# Designing a minibinder against a Rhabditida O-methyltransferase

The surface covered by the binder lies on an O-methyltransferase from Rhabditida, where short stretches of helix meet neighboring loops and a strand. It presents a mixture of hydrophobic, polar and charged side chains. The binder is a helical protein of 72 residues.

Target sequence: MNHYNQNQKVVTVAKSYDTNDPIIQYCTNISVKQHDMEKELREKTMQIHEKYEMLGAPEVLQLGKNMIKLIKAKRILDIGTFTGASALAWAIALPSDGQVLSMDVSHKSLNIIGKAIFEKIPDIARKINFKLGSALEILDALIADGQSGKWDFAFIDADKNNYPNYYERCVQLLRSGGIILIDNALWSGEVVQEDKDYIAQCIDKTNQLVSNDSRVDNLLLTLGDGTHLIFKH

Starting binder: MSRYEEAEEALEERWEERADEGDEDWFEDLAEDYVDFYREHDDALDGYSDEELMEFFRDDVEYFAREIRRRR

The two are predicted to dock like this:
């Protein structure tokens, strides 16, 4: 855990639910506004799922909701479903005619934890298409179907080794003025280490790819486990 | 890798071998094995019936089976 000390100041890289850093807690408490079903989904996941740390941080989801509203998004690519928390957040921020395509190779966690919650909120849930399959294959099919430039917002939160592949497809699918958020872009700070492991190397490679891409403007935020905010020209 | 993830991988490897046999009961047997496995390794699932757990896993089992066949 990063903290302020007498020899140097360090920035904490942690999701709000994994740290006692008072600055992160203050910012989160002032900013995050979750629907009751978002709170219930998070609480149930944290109570019973052994991999609950895969949940997107509430403050990252709040940033995404704000961006969705700002750009008046209607069509969202949600890469990585897990229990459905990010898809739920996007659906809440969308207008009644908005849609979320949420992609995962497994619906296990969604069915165990998320399904009962989505059944309580059918007006929100009907905006979400939970699609079981390879996100790469689904994204490639969308491109082959002529949907390049027809999507508004993308959230990348799946297998880290495929982040460059997801990013490339998302840039093609988004309209001018669209936004990509990449979650876990700092991997608890491991991306700055010389002796970083394979996953941190994949994340760093993706960050470098984005930084050098003339099709976008980007800002890597220390929010959550690192949030790469990307604007398509 | 957790003990849970290691056991999950071993379960999937076993079922890859069985998929080559072409048994029509293949999917139901795999779904039952998933239920037995997760009950054994996750106390949080004790409150669900076998039928509920089989329903939770059915989509993944069907997807997994289809992906094995595509590799053939």
């Amino acid at each position: 855990m990063n903290h302020y000390n007498q020899n140097q100041k360090v920035v904490t890289v942690a999701k709000s639910y994994d740290t006692n850093d008072p600055i992160i807690q203050y910012c989160t408490n002032i900013s995050v506004k979750q629907h009751d079903m978002e709170k219930e989904l998070r609480e149930k996941t944290m109570q019973i799922h052994e991999k609950y740390e895969m949940l997107g941080a509430p403050e990252v989801l709040q940033l995404g909701k704000n961006m969705i509203k700002l750009i008046k998004a209607k069509r969202i690519l949600d890469i990585g479903t897990f229990t459905g928390a990010s898809a739920l957040a996007w659906a809440i921020a969308l207008p009644s005619d908005g849609q979320v395509l949420s992609m995962d190779v497994s619906h296990k966690s969604l069915n165990i934890i998320g399904k009962a919650i989505f059944e309580k909120i059918p007006d929100i849930a009907r905006k979400i298409n939970f699609k079981l399959g390879s996100a790469l294959e689904i994204l490639d099919a969308l491109i082959a179907d002529g949907q390049s430039g027809k999507w508004d917002f993308a959230f990348i939160d799946a297998d880290k080794n495929n982040y460059p592949n997801y990013y490339e497809r998302c840039v093609q699918l988004l309209r001018s003025g669209g936004i990509i958020l990449i979650d876990n872009a700092l991997w608890s700070g491991e991306v700055v280490q010389e002796d970083k492991d394979y996953i941190a190397q994949c994340i760093d490679k993706t960050n470098q790819l984005v930084s050098n891409d003339s099709r976008v403007d980007n800002l890597l935020l220390t929010l959550g486990d690192g949030t790469h905010l990307i604007f398509k020209h | 890798m957790s003990r849970y993830e290691e056991a999950e991988e071993a379960l999937e490897e076993r079922w890859e071998e069985r998929a080559d046999e072409g048994d029509e009961d293949w999917f139901e047997d795999l779904a039952e094995d998933y239920v037995d496995f997760y009950r054994e390794h996750d106390d949080a699932l004790d409150g669900y019936s076998d039928e509920e757990l089989m329903e939770f896993f059915r989509d993944d089992v069907e997807y997994f089976a289809r992906e094995i066949r595509r590799r053939r």

All structures and binding effects described here are computed predictions, and none is an experimental measurement. Each variant is built from, and compared with, the best design so far, called the parent. The first parent is the starting binder, which the model cannot place on the target with confidence.

## 1. Glu8Asp + Tyr48Asp

This variant ranks worse, and the starting binder remains the parent. Glu8Asp shortens an acidic side chain in the binder's first helix, while Tyr48Asp exchanges an aromatic ring in a loop for a small, charged group. Neither design has a reliable binding position, so contacts cannot explain the difference.

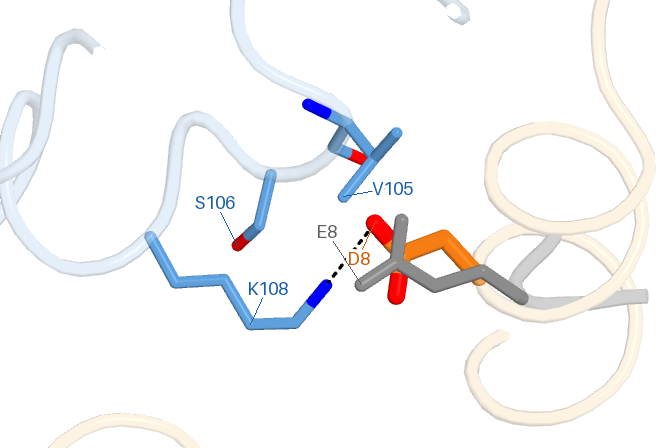
Glu8Asp near target Val105, Ser106 and Lys108, with the old binder superposed on the new pose; in the close-ups, old side chains are gray, new ones orange and target residues blue. Here and below, any dashes link polar atoms that lie close in one sampled model; some don't hold up in repeat predictions, and the text doesn't count them.

## 2. Tyr48Phe + Phe57Leu

With these replacements the modelled interaction gets stronger, and the variant becomes the parent. The binder now adopts a defined position. Its Phe48 rests against target Ile112, and its Leu57, in the fourth helix, lies against target Lys108.

Removing tyrosine's hydroxyl leaves a nonpolar ring that suits an isoleucine neighbor. Leucine can suit lysine too, because a hydrocarbon chain leads up to lysine's charged tip. Either replacement could be responsible for the gain.

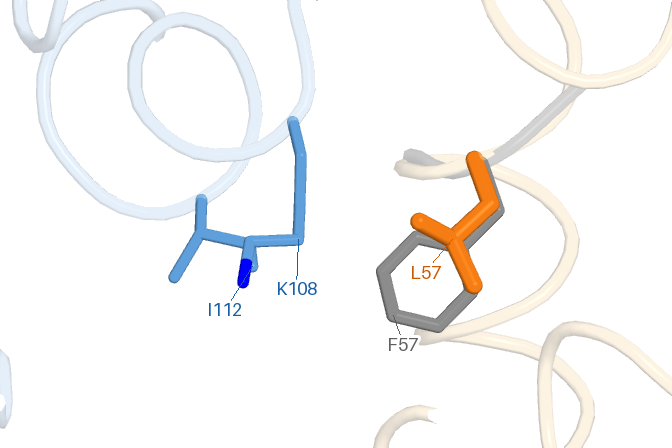
Phe57Leu with target Lys108 and Ile112.

## 3. Tyr34Val + Ala44Trp

The pair is predicted to be beneficial and is carried forward. In the binder's third helix, Ala44 touches only target Ile48, whereas Trp44 spreads across target Ile48, His49, Glu50, Ile112 and Ile113. The broad indole ring thus joins two segments that are far apart in the target sequence.

This added packing probably outweighs the loss of a salt bridge from binder Glu55 to target Lys115 and a hydrogen bond from binder Asp60 to the target Lys108 backbone. Position 34, in the second helix, has no consistent target contact with either side chain, though an effect on the binder's fold is possible.

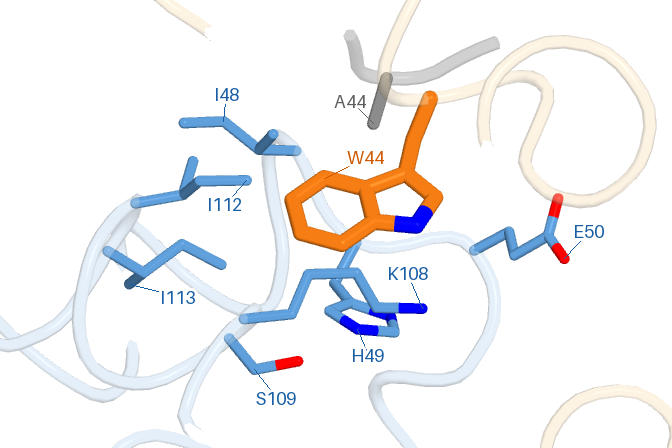
Ala44Trp among target Ile48, His49, Glu50, Lys108, Ser109, Ile112 and Ile113.

## 4. Tyr4Glu + Asp42Glu + Arg70Lys

This variant is predicted to bind more tightly and takes over as parent. In the first helix, Tyr4's hydrogen bond to target Ser106 gives way to Glu4 packing against target Ser106 and Lys108 and forming a salt bridge with the lysine.

In the loop at binder position 42, glutamate keeps aspartate's salt bridge to target Lys108 but no longer sits close to the like charge of target Glu50. The backbones of binder Asp43 and Trp44 also gain hydrogen bonds to Glu50. Lys70, like the arginine before it, only grazes target Glu137. Better charge matching is a plausible explanation, although no single replacement is isolated.

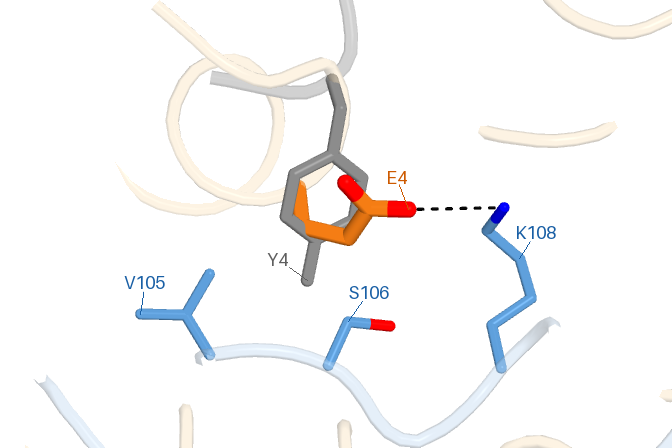
Tyr4Glu beside target Val105, Ser106 and Lys108.

## 5. Met54Lys + Phe56Ala

The combination is predicted to be neutral, so the parent is unchanged. Both positions lie in the fourth helix, and position 54 stays clear of the target. Ala56 loses the ring's packing against target Asn111 but keeps the contact with target Ile112. Its hydrogen bond to Asn111 also survives, since this comes from the binder backbone.

Elsewhere, binder Phe48 reaches target Ile48 and binder Tyr63 hydrogen-bonds to the target Ser134 backbone, while binder Asp59 loses its bond to Asn111. These gains and losses may roughly cancel.

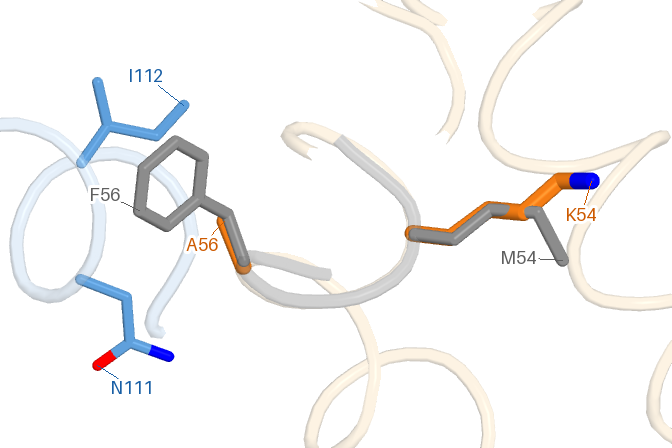
Phe56Ala + Met54Lys, with target Asn111 and Ile112.

## 6. Trp44Ser + Asp59Ser

Here the design ranks far worse and is discarded. The model can no longer place the binder reliably. Serine is much too small to cover the hydrophobic patch under Trp44, and it may not reproduce the hydrogen bond from Asp59, in the fourth helix, to target Asn111. Variant 5 loses that bond without an overall penalty, which makes the missing tryptophan the likelier cause.

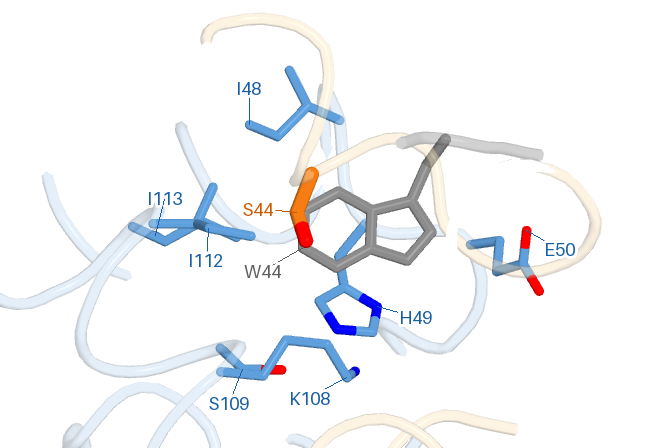
Trp44Ser superposed on the parent's pose, with target Ile48, His49, Glu50, Lys108, Ser109, Ile112 and Ile113.

## 7. Glu42Lys + Trp44Tyr

These replacements are predicted to be strongly deleterious, and the parent stays. Again no dependable pose emerges. Lys42 puts a positive charge where glutamate pairs with target Lys108, potentially turning attraction into repulsion. Tyr44 is still aromatic, but its smaller ring may not span the same target isoleucines. Because the charge reversal accompanies it, this variant cannot tell us whether tyrosine alone would be tolerated.

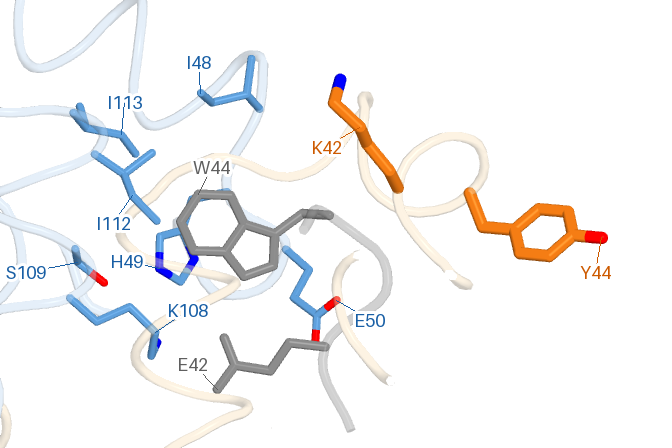
Trp44Tyr + Glu42Lys superposed on the parent's pose, with target Ile48, His49, Glu50, Lys108, Ser109, Ile112 and Ile113.

## 8. Phe48Leu + Leu57Gln

The modelled interaction gets much weaker, and neither replacement is kept. The parent's Phe48 and Leu57 lie against target Ile112 and Lys108 respectively, whereas the variant has no well-defined position. Leucine lacks phenylalanine's flat ring, and glutamine brings a polar amide to a spot that was nonpolar. Either could loosen the packing, and the result agrees with variant 2 in suggesting that this pair of positions matters.

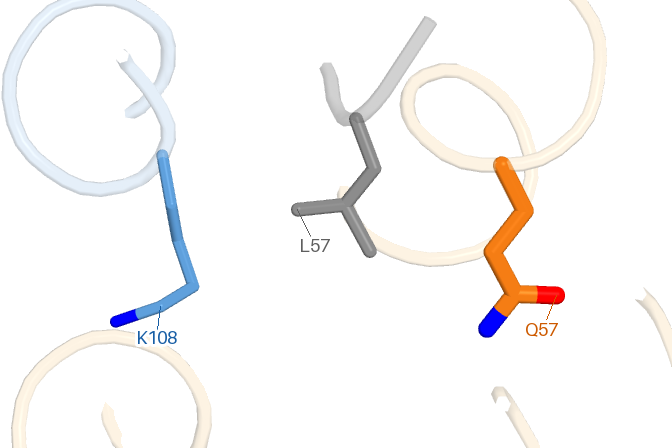
Leu57Gln superposed on the parent's pose, beside target Lys108.

## 9. Glu4Arg + Glu42Met

This variant is predicted to bind far more weakly and is set aside. In the parent, both glutamates form salt bridges with target Lys108. Arginine reverses one charge and methionine removes the other, and the model loses confidence in the pose. The likely lesson is that this lysine favors acidic partners, although the contribution of each glutamate remains unresolved.

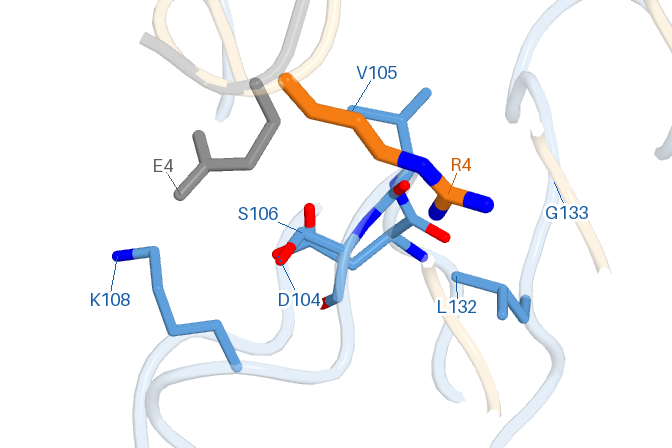
Glu4Arg superposed on the parent's pose, with target Asp104, Val105, Ser106, Lys108, Leu132 and Gly133.

## 10. Glu42Asp + Asp59Glu

The design ranks about the same, and the parent is retained. Both replacements preserve charge, and Asp42 keeps the salt bridge to target Lys108. The longer Glu59 still hydrogen-bonds to target Asn111, adds a bond to target His107, and packs against His107 and target Leu132.

The binder's N-terminal residues also pick up contacts with target Lys51, Val105 and Asn161, while binder Phe56 stops packing against Asn111. A longer contact list need not mean a better prediction. At position 42, charge appears to matter more than length.

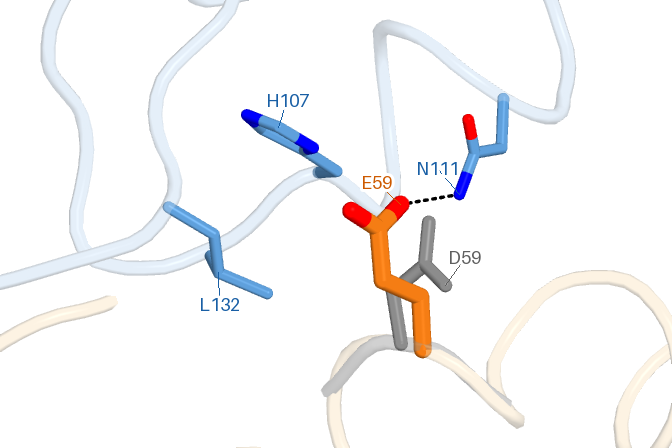
Asp59Glu with target His107, Asn111 and Leu132.

## 11. Glu5Gln + His41Met

This pair ranks far worse and is dropped. The binder's position becomes uncertain, which the parent's contacts do not explain. Glu5, in the first helix, sits near the like charge of target Asp159, so neutralizing it might have been expected to help. His41, in the second helix, only brushes target Glu50. One of them may support the binder's own structure, but that is conjecture.

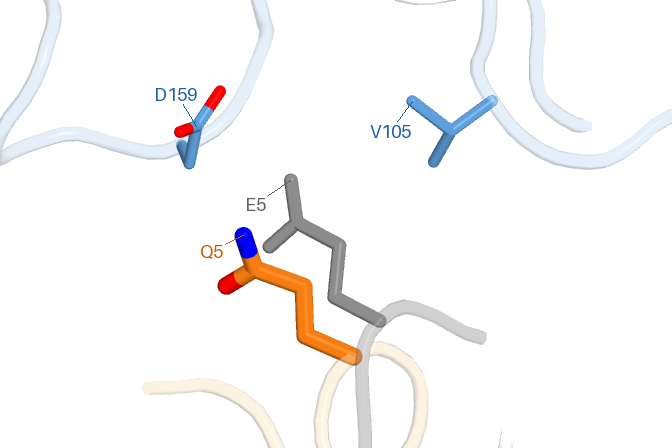
Glu5Gln near target Val105 and Asp159.

## 12. Arg3Leu + Ala31Leu

Together these are predicted to be beneficial, giving a new parent. Arg3, in the first helix, places a positive charge near target Lys51, and Leu3 removes it without making a lasting contact of its own. Binder Glu5 also ceases to sit close to target Asp159. Position 31, in the second helix, is away from the target before and after.

Relief of repulsion may explain the gain, though Leu31 could also contribute by stabilizing the binder.

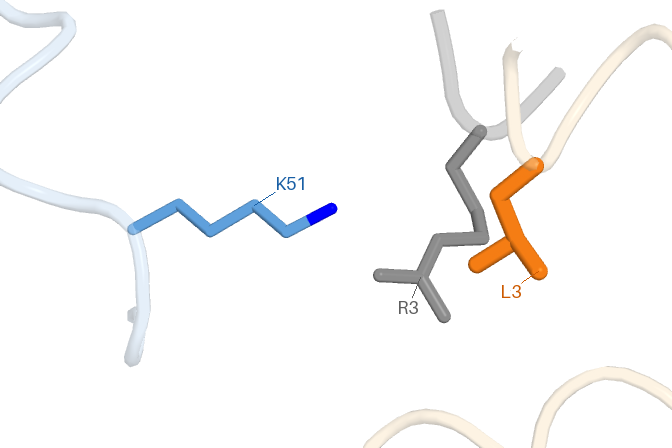
Arg3Leu with target Lys51.

## 13. Phe56Lys + Leu57Glu

Binding is predicted to be much weaker, so the parent stands. Neighboring nonpolar residues that cover target Asn111, Ile112 and Lys108 become charged, and no reliable pose remains. Glutamate near Lys108 may sound attractive, but the parent uses position 57 for packing. Burying charged groups here is probably costly, in keeping with the result for the variant containing Gln57.

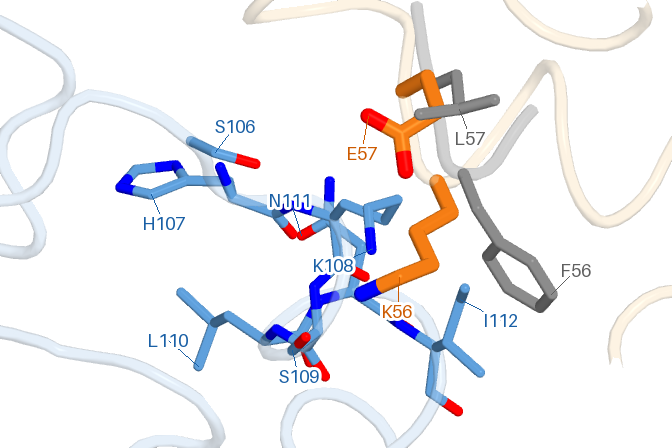
Phe56Lys + Leu57Glu superposed on the parent's pose, with target Ser106 through Ile112.

## 14. Ala10Tyr + Phe56Ala

The modelled interaction gets stronger, and both replacements pass into the parent. Position 10, in the first helix, makes no persistent target contact as alanine or tyrosine. Ala56 keeps the backbone hydrogen bond to target Asn111 and here packs against both Asn111 and target Ile112. Binder Glu4, Phe48 and Leu53 gain packing against target Val105, Ile48 and Ile112 respectively.

The smaller residue may let the binder settle closer. However, Phe56Ala also appears in the neutral variant 5, with a different partner and parent. Its ring seems dispensable, but the gain cannot be assigned to its removal alone.

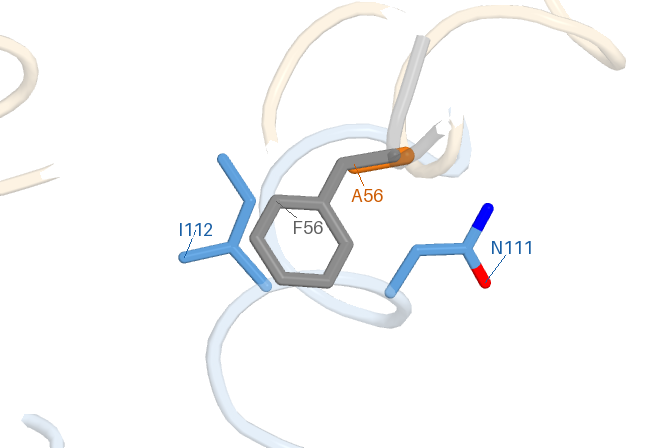
Phe56Ala beside target Asn111 and Ile112.

## 15. Tyr38Ile + Glu42Pro

This combination is predicted to be strongly deleterious and is not adopted. In the parent, Tyr38 of the second helix lies against target Lys108, and Glu42 forms salt bridges with target Lys51 and Lys108. Neither Ile38 nor Pro42 maintains a target contact.

Proline also restricts the backbone, which may be why neighboring Asp43 loses its hydrogen bond to target Glu50. Binder Glu4 gives up packing against target Val105 and Ser106. Its new salt bridge to Lys51, and a bond from binder Asp60 to the target Lys108 backbone, apparently do not compensate.

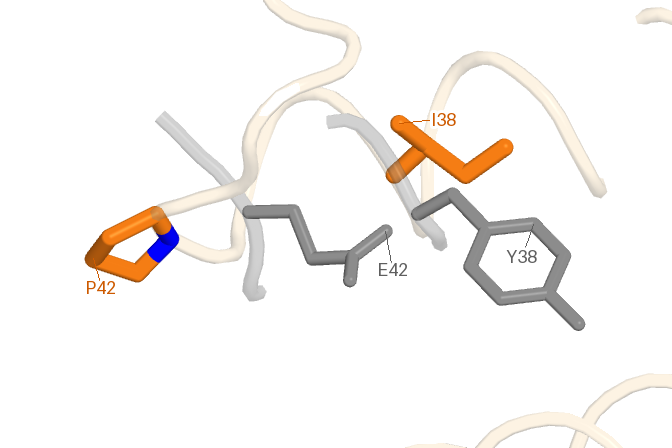
Glu42Pro + Tyr38Ile, with the old binder superposed on the new pose and no target residue near enough to be drawn.

## The resulting design and what the target favors

Variant 14 is the best overall. It ranks far better than the starting binder and has a confidently predicted interface. It carries Arg3Leu + Tyr4Glu + Ala10Tyr + Ala31Leu + Tyr34Val + Asp42Glu + Ala44Trp + Tyr48Phe + Phe56Ala + Phe57Leu + Arg70Lys.

Final binder: MSLEEEAEEYLEERWEERADEGDEDWFEDLLEDVVDFYREHEDWLDGFSDEELMEALRDDVEYFAREIRKRR

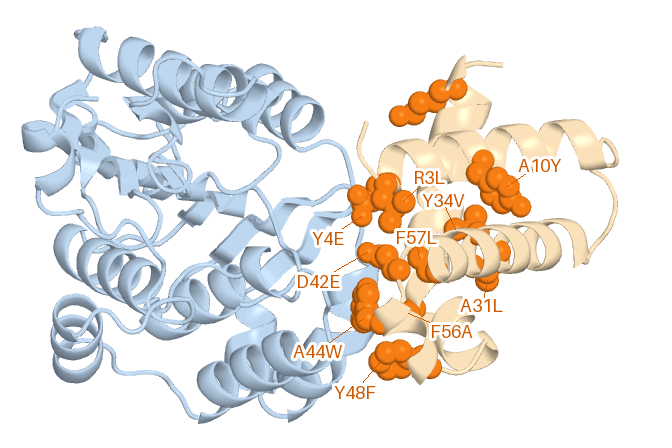
The whole final complex, with the target pale blue, the binder pale orange and side chains that differ from the start shown as orange spheres.

The predictions favor hydrophobic cover over target Ile48, Ile112 and Ile113. Tryptophan at binder position 44 spans this patch, supported by Phe48 and Leu53, while alanine suffices at 56. Around target Lys108, they favor an acidic residue at binder position 42, with Tyr38 and Leu57 packed against the lysine. Binder Glu4 also belongs to the favored set, although in the final model it packs against target Val105 and Ser106 without its earlier salt bridge.

Hydrogen bonds complete the modelled interface. The binder backbone at 43 and 44 binds target Glu50, and at 56 it binds target Asn111. Binder Asp60 bonds to target Ser106 and the His107 backbone. Binder Tyr63 lies over target Leu132 and Gly133 and bonds to the Ser134 backbone. Binder Glu67 remains near the like charge of target Glu137, and no variant tests it.

Bearing in mind that every replacement is tested in combination, the predictions argue against shrinking Trp44 or Phe48, putting charge at 56, or making 57 polar. They also disfavor removing the acid at 42 and placing positive charges at 3 or 4, near target Lys51 and Lys108.